# Fitting a nanobody to a mixed polar and hydrophobic surface

The site on this target, the bacterial heat-shock protein HtpX, posed a problem of mixed chemistry. Small hydrophobic side chains and a phenylalanine lay among glutamines, charged residues and exposed backbone. A binder had to cover the nonpolar parts while replacing the hydrogen bonds that the polar groups made with water.

Target sequence: MSTTPEVLFVCVHNAGRSQMAAALLAHHARGRVVVRSAGSAPAEEINPAVVEVMGELGIDVSQQFPTKLATEDVEASDVVVTMGCGDACPVFPGKRYLDWDLEDPAGKTAEQIRPLREDIDTRVRQLLRDLLDDEENR

Starting nanobody: EVQLVESGGGLVQPGRSLTLSCAASGSTFSDYPSGWYRQAPGKQRELVAAIIRSSRKYADSVKGRFTISRDNAKNSIYLQMNSLRPEDTALYYCARAPGAYSGLGYWGQGTQVTVSS

Here is the predicted structure of the unmutated complex.
């Protein structure tokens, strides 16, 4: 019986926002959360500037590529976080949904993306705390 | 403890086909990023094909000729290589990430594919 929370991050292209969020949450969770990401209309490749800014934190996403959102991904998840995919993202009853209004990094430089990365990092750290709330403070 | 074992390499004539297999032990392929890489003598290792869940990616040089697939019941991934060319000659490696958002950490020892008249 698994008690590990599963989180799915979804944006339109799965080349920027959802990739950064998933990588940051996975990094901080150290295996305590199952993390996935997908796109409603995936791009051809991960944004190279995103690979660069994540690499600055020692997080290698260069082997990632955009993947299509599938029904089974949503069904497997405890929490679904949408990031600008609008009505293109399916909604299923009984799942916890969060929507993060985040700027699209497409076409931006690494310098322009760093503030977005920091915003996402703040949000994923809070999400991680919320997911681990059954570990009582001592 | 995770081991990846490639098989199916060999010497073939141009235009022929080969199927490479990679079986995992000690862990599964499942949803982890996995793929095939190759390295020709004197060249850098390059991606050939990758798979994440149901999504696949191919190097431009192999699109339309090579197909990656995964069989979770056999805990294996495959590379079907059709219309082989001399430039496909390389040592082919199977690789898997240890986690969903980490670099590739598990590698096989490689299987040689030689395409020659």

All structures here, and all gains and losses in binding, were computed estimates rather than measurements. Residues are numbered sequentially along each chain, without an antibody numbering scheme.

In the starting model, the binder's CDR2 loop lay against target F65 and T67, with binder R53 reaching target D73. In CDR1, D31 paired with target R36, while Y101 in CDR3 rested on a helix at target A22, A23 and A26. Each step made swaps in the baseline, the best binder up to that point.

## Around the target's glutamine and phenylalanine loop

Step 1 swapped G to R at position 103 and L to Q at position 104, both in CDR3, and predicted binding was greatly reduced. G103 had grazed target D60, and L104 had leaned on target Q63. The variant had no reliable placement, so there was no evidence that the arginine paired with the nearby aspartate. Neither swap could be blamed alone.

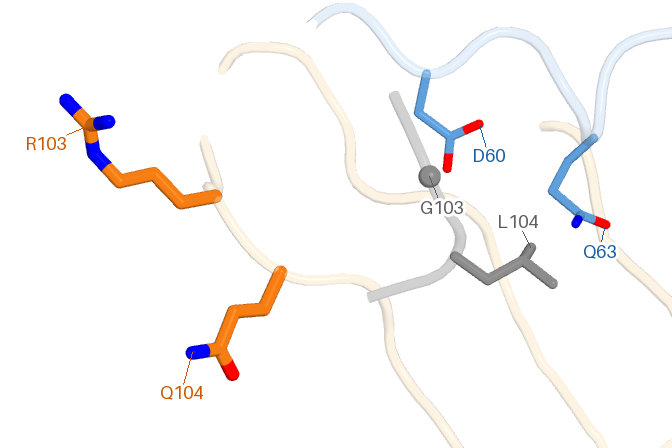
G to R at position 103 and L to Q at position 104, overlaid on the earlier pose, with old side chains gray, new ones orange, and target D60 and Q63 blue. The close-ups each come from a single predicted structure, whose polar contacts are dashed; a bond that most other predictions lack is treated as absent in the text.

In step 2, A to D at position 50 sharply reduced predicted binding. This CDR2 alanine had sat against the ring of target F65, and no dependable complex emerged with aspartate. A carboxylate there would probably have shed water without gaining a polar partner.

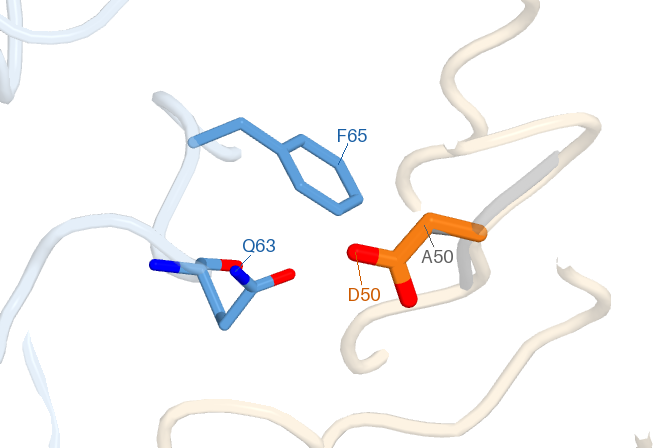
A to D at position 50, overlaid on the earlier pose beside target Q63 and F65.

Step 3, P to N at position 33 in CDR1, also reduced predicted binding severely. The proline had only brushed target Q64, too little contact to explain why the variant could not be placed with confidence. Its ring may have helped hold the loop's shape.

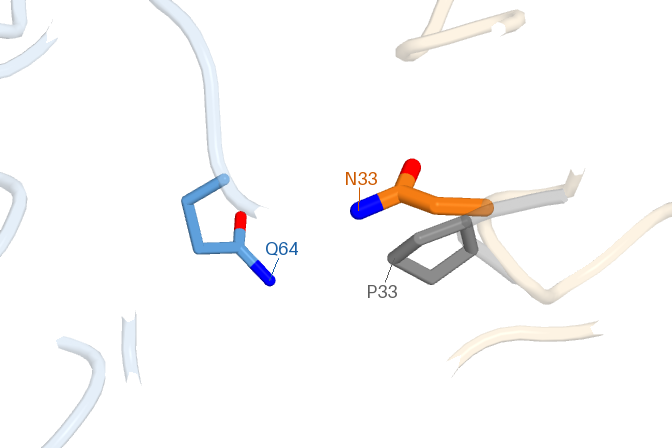
P to N at position 33, overlaid on the earlier pose near target Q64.

Step 4 combined T to I at position 28, R to T at position 56 and L to Y at position 104. Predicted binding improved, and all three entered the baseline. Position 28 had no lasting target contact before or after, and position 56 still only skimmed target F65. Y104 kept the leucine's contact with target Q63 and added a hydrogen bond to it through the binder's backbone.

Elsewhere, binder Y101 gained a hydrogen bond to target Q19 and lost one to the backbone of target S37, while framework Y37 lost its bond to target Q63. A broad ring may have suited the glutamine's flat amide, but the tyrosine's contribution was not isolated.

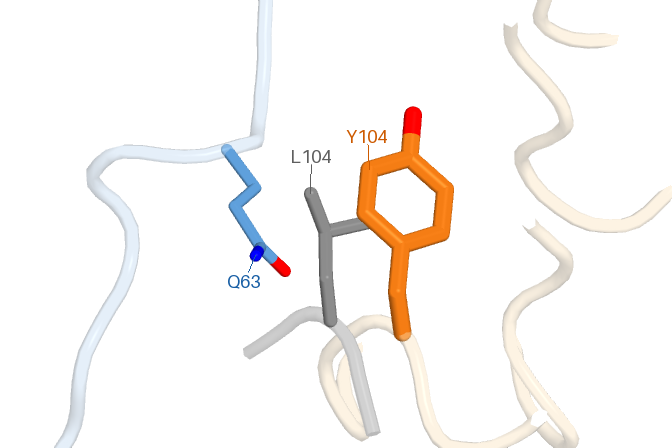
L to Y at position 104, beside target Q63.

## CDR1 and CDR3 along the target's strand and loop

Step 5 paired D to G at position 31 with Y to L at position 104, and predicted binding was strongly reduced. The swaps removed the carboxylate that formed a salt bridge with target R36 and the ring beside target Q63, leaving no trustworthy pose. Leucine had been tolerated in the starting design, which suggested, without proving, that losing the aspartate mattered.

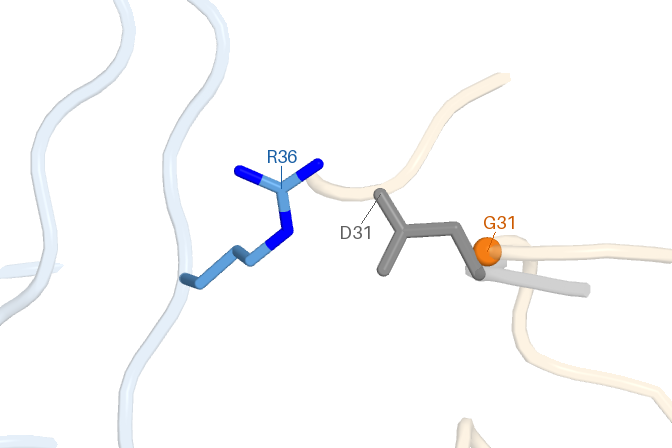
D to G at position 31, overlaid on the earlier pose near target R36.

With F to S at position 29, step 6 improved predicted binding, and the serine was carried forward. Neither residue made steady contact with the target. New packing appeared elsewhere: binder D31 against target R36, binder I52 against target Q64, and binder Y101 against target V61. The benefit was presumably indirect, perhaps because a smaller side chain let CDR1 settle differently.

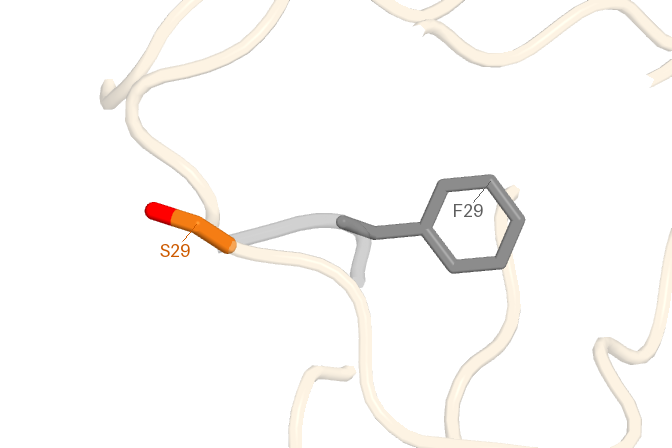
F to S at position 29, with the old binder overlaid on the new pose and no target residue near enough to draw.

Step 7 swapped A to Q at position 100 and G to T at position 103, which improved predicted binding and gave a new baseline. A100 had hydrogen-bonded through its backbone to target Q64. Q100 instead lay against target A26, V34 and V35 and bonded to the backbone of target V33 and V35. An amide can both donate and accept hydrogen bonds, which plausibly suited this exposed stretch of backbone.

T103 rested against target D60 and Q63, where glycine had only grazed the latter. Binder Y101 gained packing with target V35 and recovered its bond to the backbone of target S37, giving up target Q19 and V61. Both swaps added contacts, so the credit could not be divided.

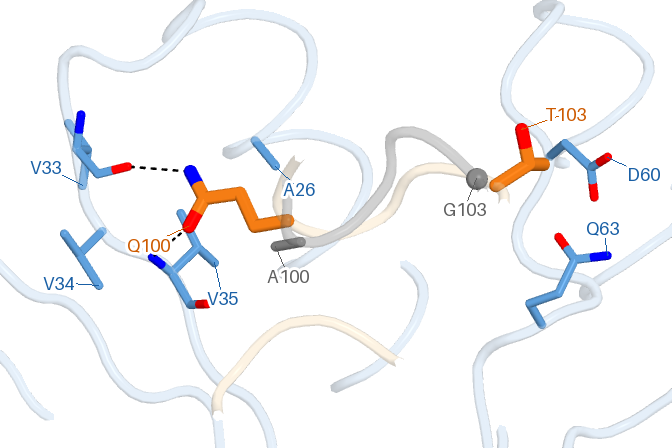
A to Q at position 100 and G to T at position 103, with target A26, V33, V34, V35, D60 and Q63.

## The CDR2 arginine and the neighbouring loops

In step 8, I to Y at position 51 and R to H at position 53 greatly reduced predicted binding. I51 had made only glancing contact with target F65. R53 had formed a salt bridge with target D73, hydrogen-bonded to target T67 and the backbone of target S37, and lain against target R36 despite their like charges. Histidine, shorter and mostly neutral, probably could not span these partners, though the bulky tyrosine may also have contributed to the uncertain pose.

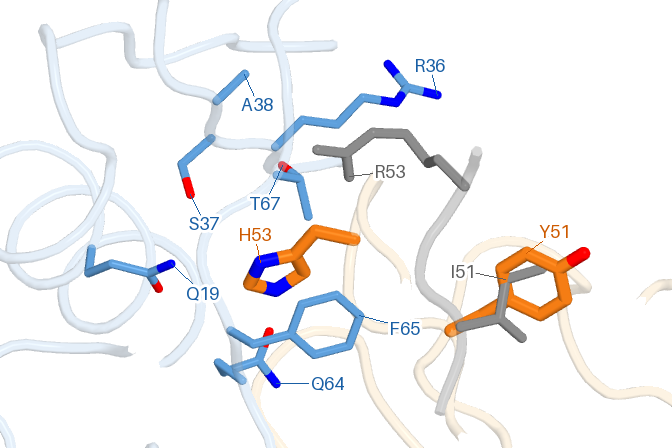
I to Y at position 51 and R to H at position 53, overlaid on the earlier pose near target R36, S37, F65 and T67.

Step 9 made three swaps: R to T at position 53, S to W at position 55 and Y to M at position 101. Predicted binding was heavily reduced, and no reliable complex was found. Besides the arginine, the binder lost a serine that had touched target T67 and bonded to the backbone of target K68. It also lost a tyrosine that had covered the target's helical alanines and bonded to target S37. Methionine offered neither ring nor hydroxyl, but any of the swaps could have been responsible.

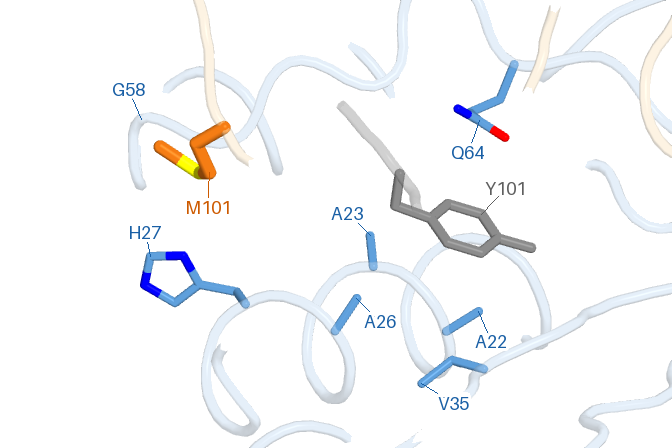
Y to M at position 101, overlaid on the earlier pose near target A22, A23, A26, V35 and Q64.

Step 10 tried P to A at position 33, and predicted binding was much reduced. Proline had lightly touched target Q63 and Q64, whereas alanine held no steady contact and the binder shifted. Binder D31 and R53 lost their packing against target R36, and binder Q100 left target A26 while gaining a bond to the backbone of target S37. Together with step 3, this suggested that proline's backbone restraint positioned other residues.

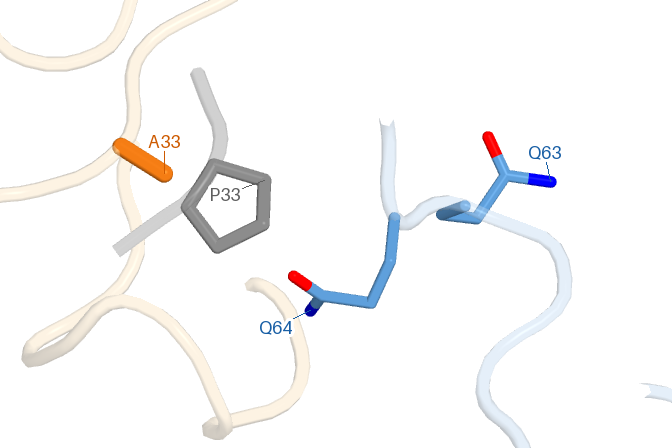
P to A at position 33, near target Q63 and Q64.

Swapping I to S at position 52 and T to Y at position 103 in step 11 reduced predicted binding steeply. I52 had covered target F65 and T67, and T103 had fitted against target D60 and Q63. Serine may have offered too little nonpolar surface, or tyrosine too much bulk; the pose was too uncertain to tell.

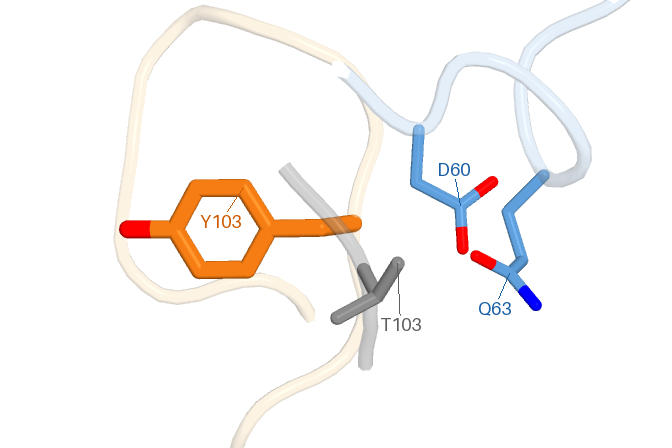
T to Y at position 103, overlaid on the earlier pose beside target D60 and Q63.

Step 12 introduced R to K at position 53, S to K at position 55 and Y to R at position 104. The reduction in predicted binding was large. The old residues had engaged target D73, K68 and Q63, respectively, and the new ones could not be placed reliably. Extra positive charge near target K68 was one possible cause among several.

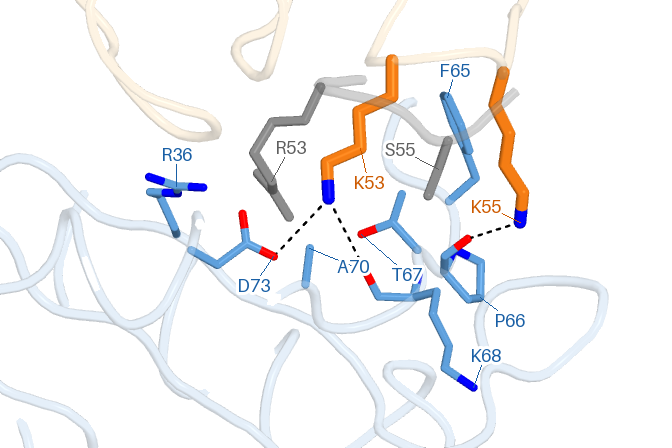
R to K at position 53 and S to K at position 55, with target R36, T67, K68 and D73.

## The strand edge and the CDR2 face

In step 13, I to K at position 51 and Q to F at position 100 reduced predicted binding. Position 51 remained at the fringe of target F65. F100 lay against target V34, V35 and R36 and bonded through its backbone to target Q64, but the glutamine's bonds to the target backbone were gone. Binder D31 lost its salt bridge and packing with target R36, and binder Y101 lost contact with target A26. The ring's packing apparently did not repay these losses, although the lysine may have contributed.

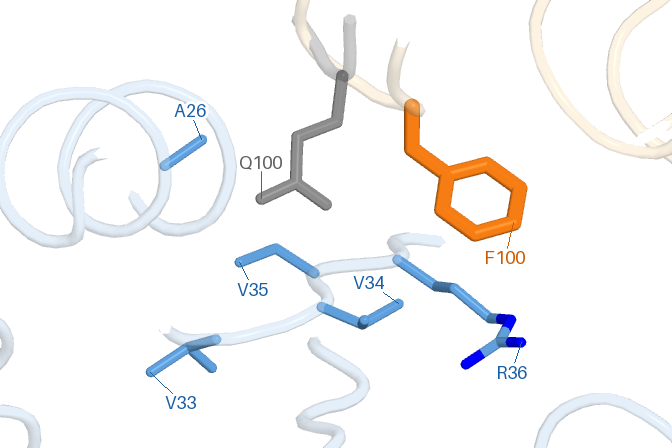
Q to F at position 100, with target A26, V33, V34, V35 and R36.

Step 14 swapped I to L at position 52 and S to D at position 55, greatly reducing predicted binding. No convincing pose remained. Leucine's different branching may have fitted target F65 and T67 poorly, or aspartate may have been unable to replace serine's hydrogen bond to the backbone of target K68.

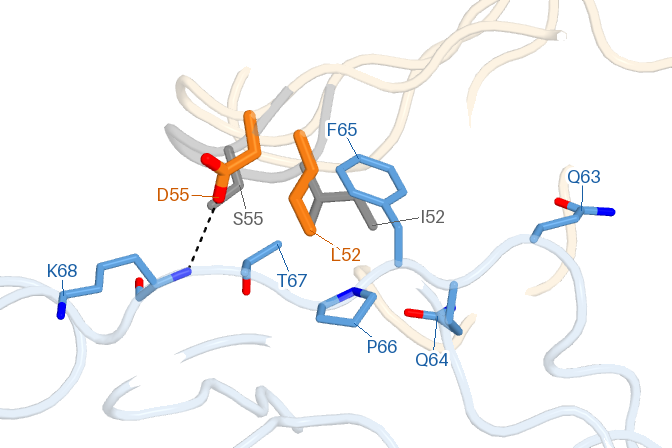
I to L at position 52 and S to D at position 55, with target F65, T67 and K68.

In step 15, R to K at position 53 was made alone, and predicted binding was sharply reduced. Lysine kept the charge but held none of arginine's contacts with target R36, S37, T67 or D73. The binder shifted, and its Q100 lost contact with target V34. Charge alone therefore seemed insufficient: arginine's longer reach and flat guanidinium group can serve several hydrogen-bond partners at once.

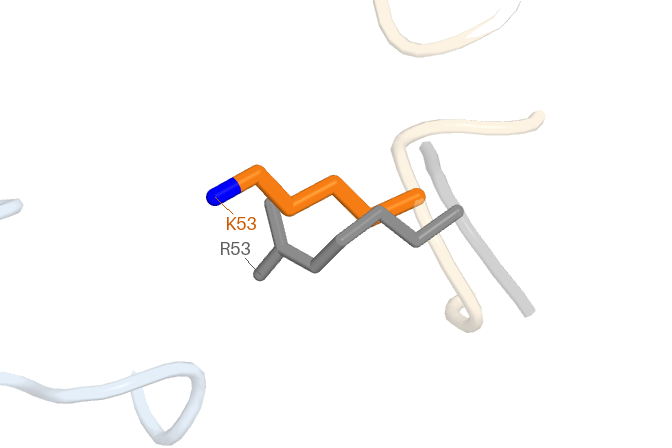
R to K at position 53, with the old binder overlaid on the new pose and no target residue near enough to draw.

Step 16, Q to P at position 100, brought a large reduction in predicted binding and left the pose uncertain. Proline had no side-chain amide to offer the backbone of target V33 and V35. Since alanine had supported a complex without one, proline probably also distorted CDR3.

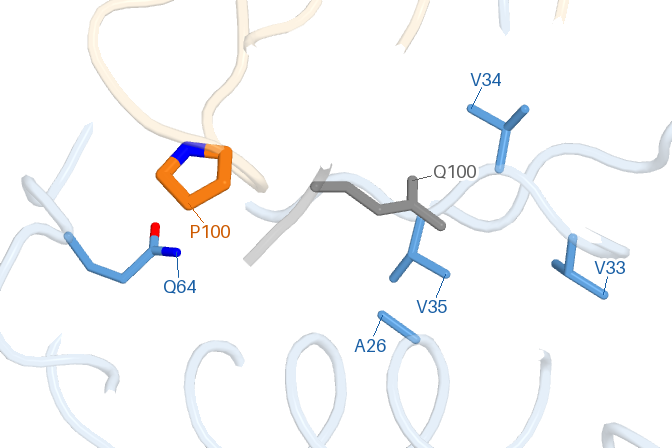
Q to P at position 100, with target A26, V33, V34, V35 and Q64.

Step 17 combined I to H at position 52 with S to F at position 55, and predicted binding was severely reduced. A polar ring replaced the hydrocarbon against target F65 and T67, and a bulky nonpolar ring replaced the hydroxyl near target K68. Either could have explained the lack of a dependable pose.

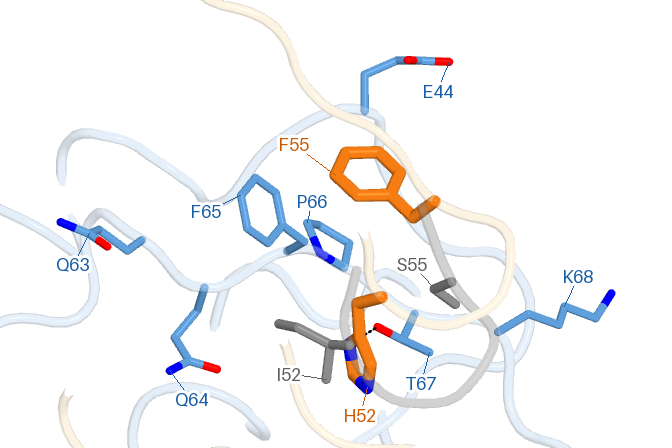
I to H at position 52 and S to F at position 55, with target F65, T67 and K68.

## The whole interface

The best design was the baseline from step 7, with a confidently modelled interface and predicted binding far better than the start. It carried I28, S29, T56, Q100, T103 and Y104.

Final nanobody: EVQLVESGGGLVQPGRSLTLSCAASGSISSDYPSGWYRQAPGKQRELVAAIIRSSTKYADSVKGRFTISRDNAKNSIYLQMNSLRPEDTALYYCARAPGQYSTYGYWGQGTQVTVSS

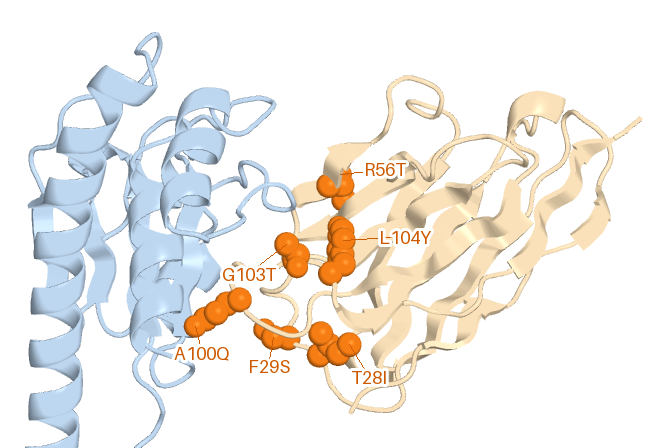
The final complex, with the target pale blue, the binder pale orange, and side chains that differ from the start as orange spheres.

In the binder's CDR2, the predictions favored arginine specifically at position 53, linking target S37, T67 and D73. They favored a small nonpolar residue at position 50 against target F65. Combined swaps pointed, less directly, to isoleucine at position 52 and a small hydrogen-bonding serine at position 55. In CDR1, proline was preferred at position 33, and probably aspartate at position 31 opposite target R36.

In CDR3, the favored arrangement put a glutamine amide at position 100 against the target's backbone and a tyrosine at position 101 over its helical alanines. Threonine at position 103 and tyrosine at position 104 lay beside target Q63. Overall, the predictions argued against placing a carboxylate against target F65, putting proline at binder position 100, removing it from position 33, or treating lysine as a substitute for the binder's R53.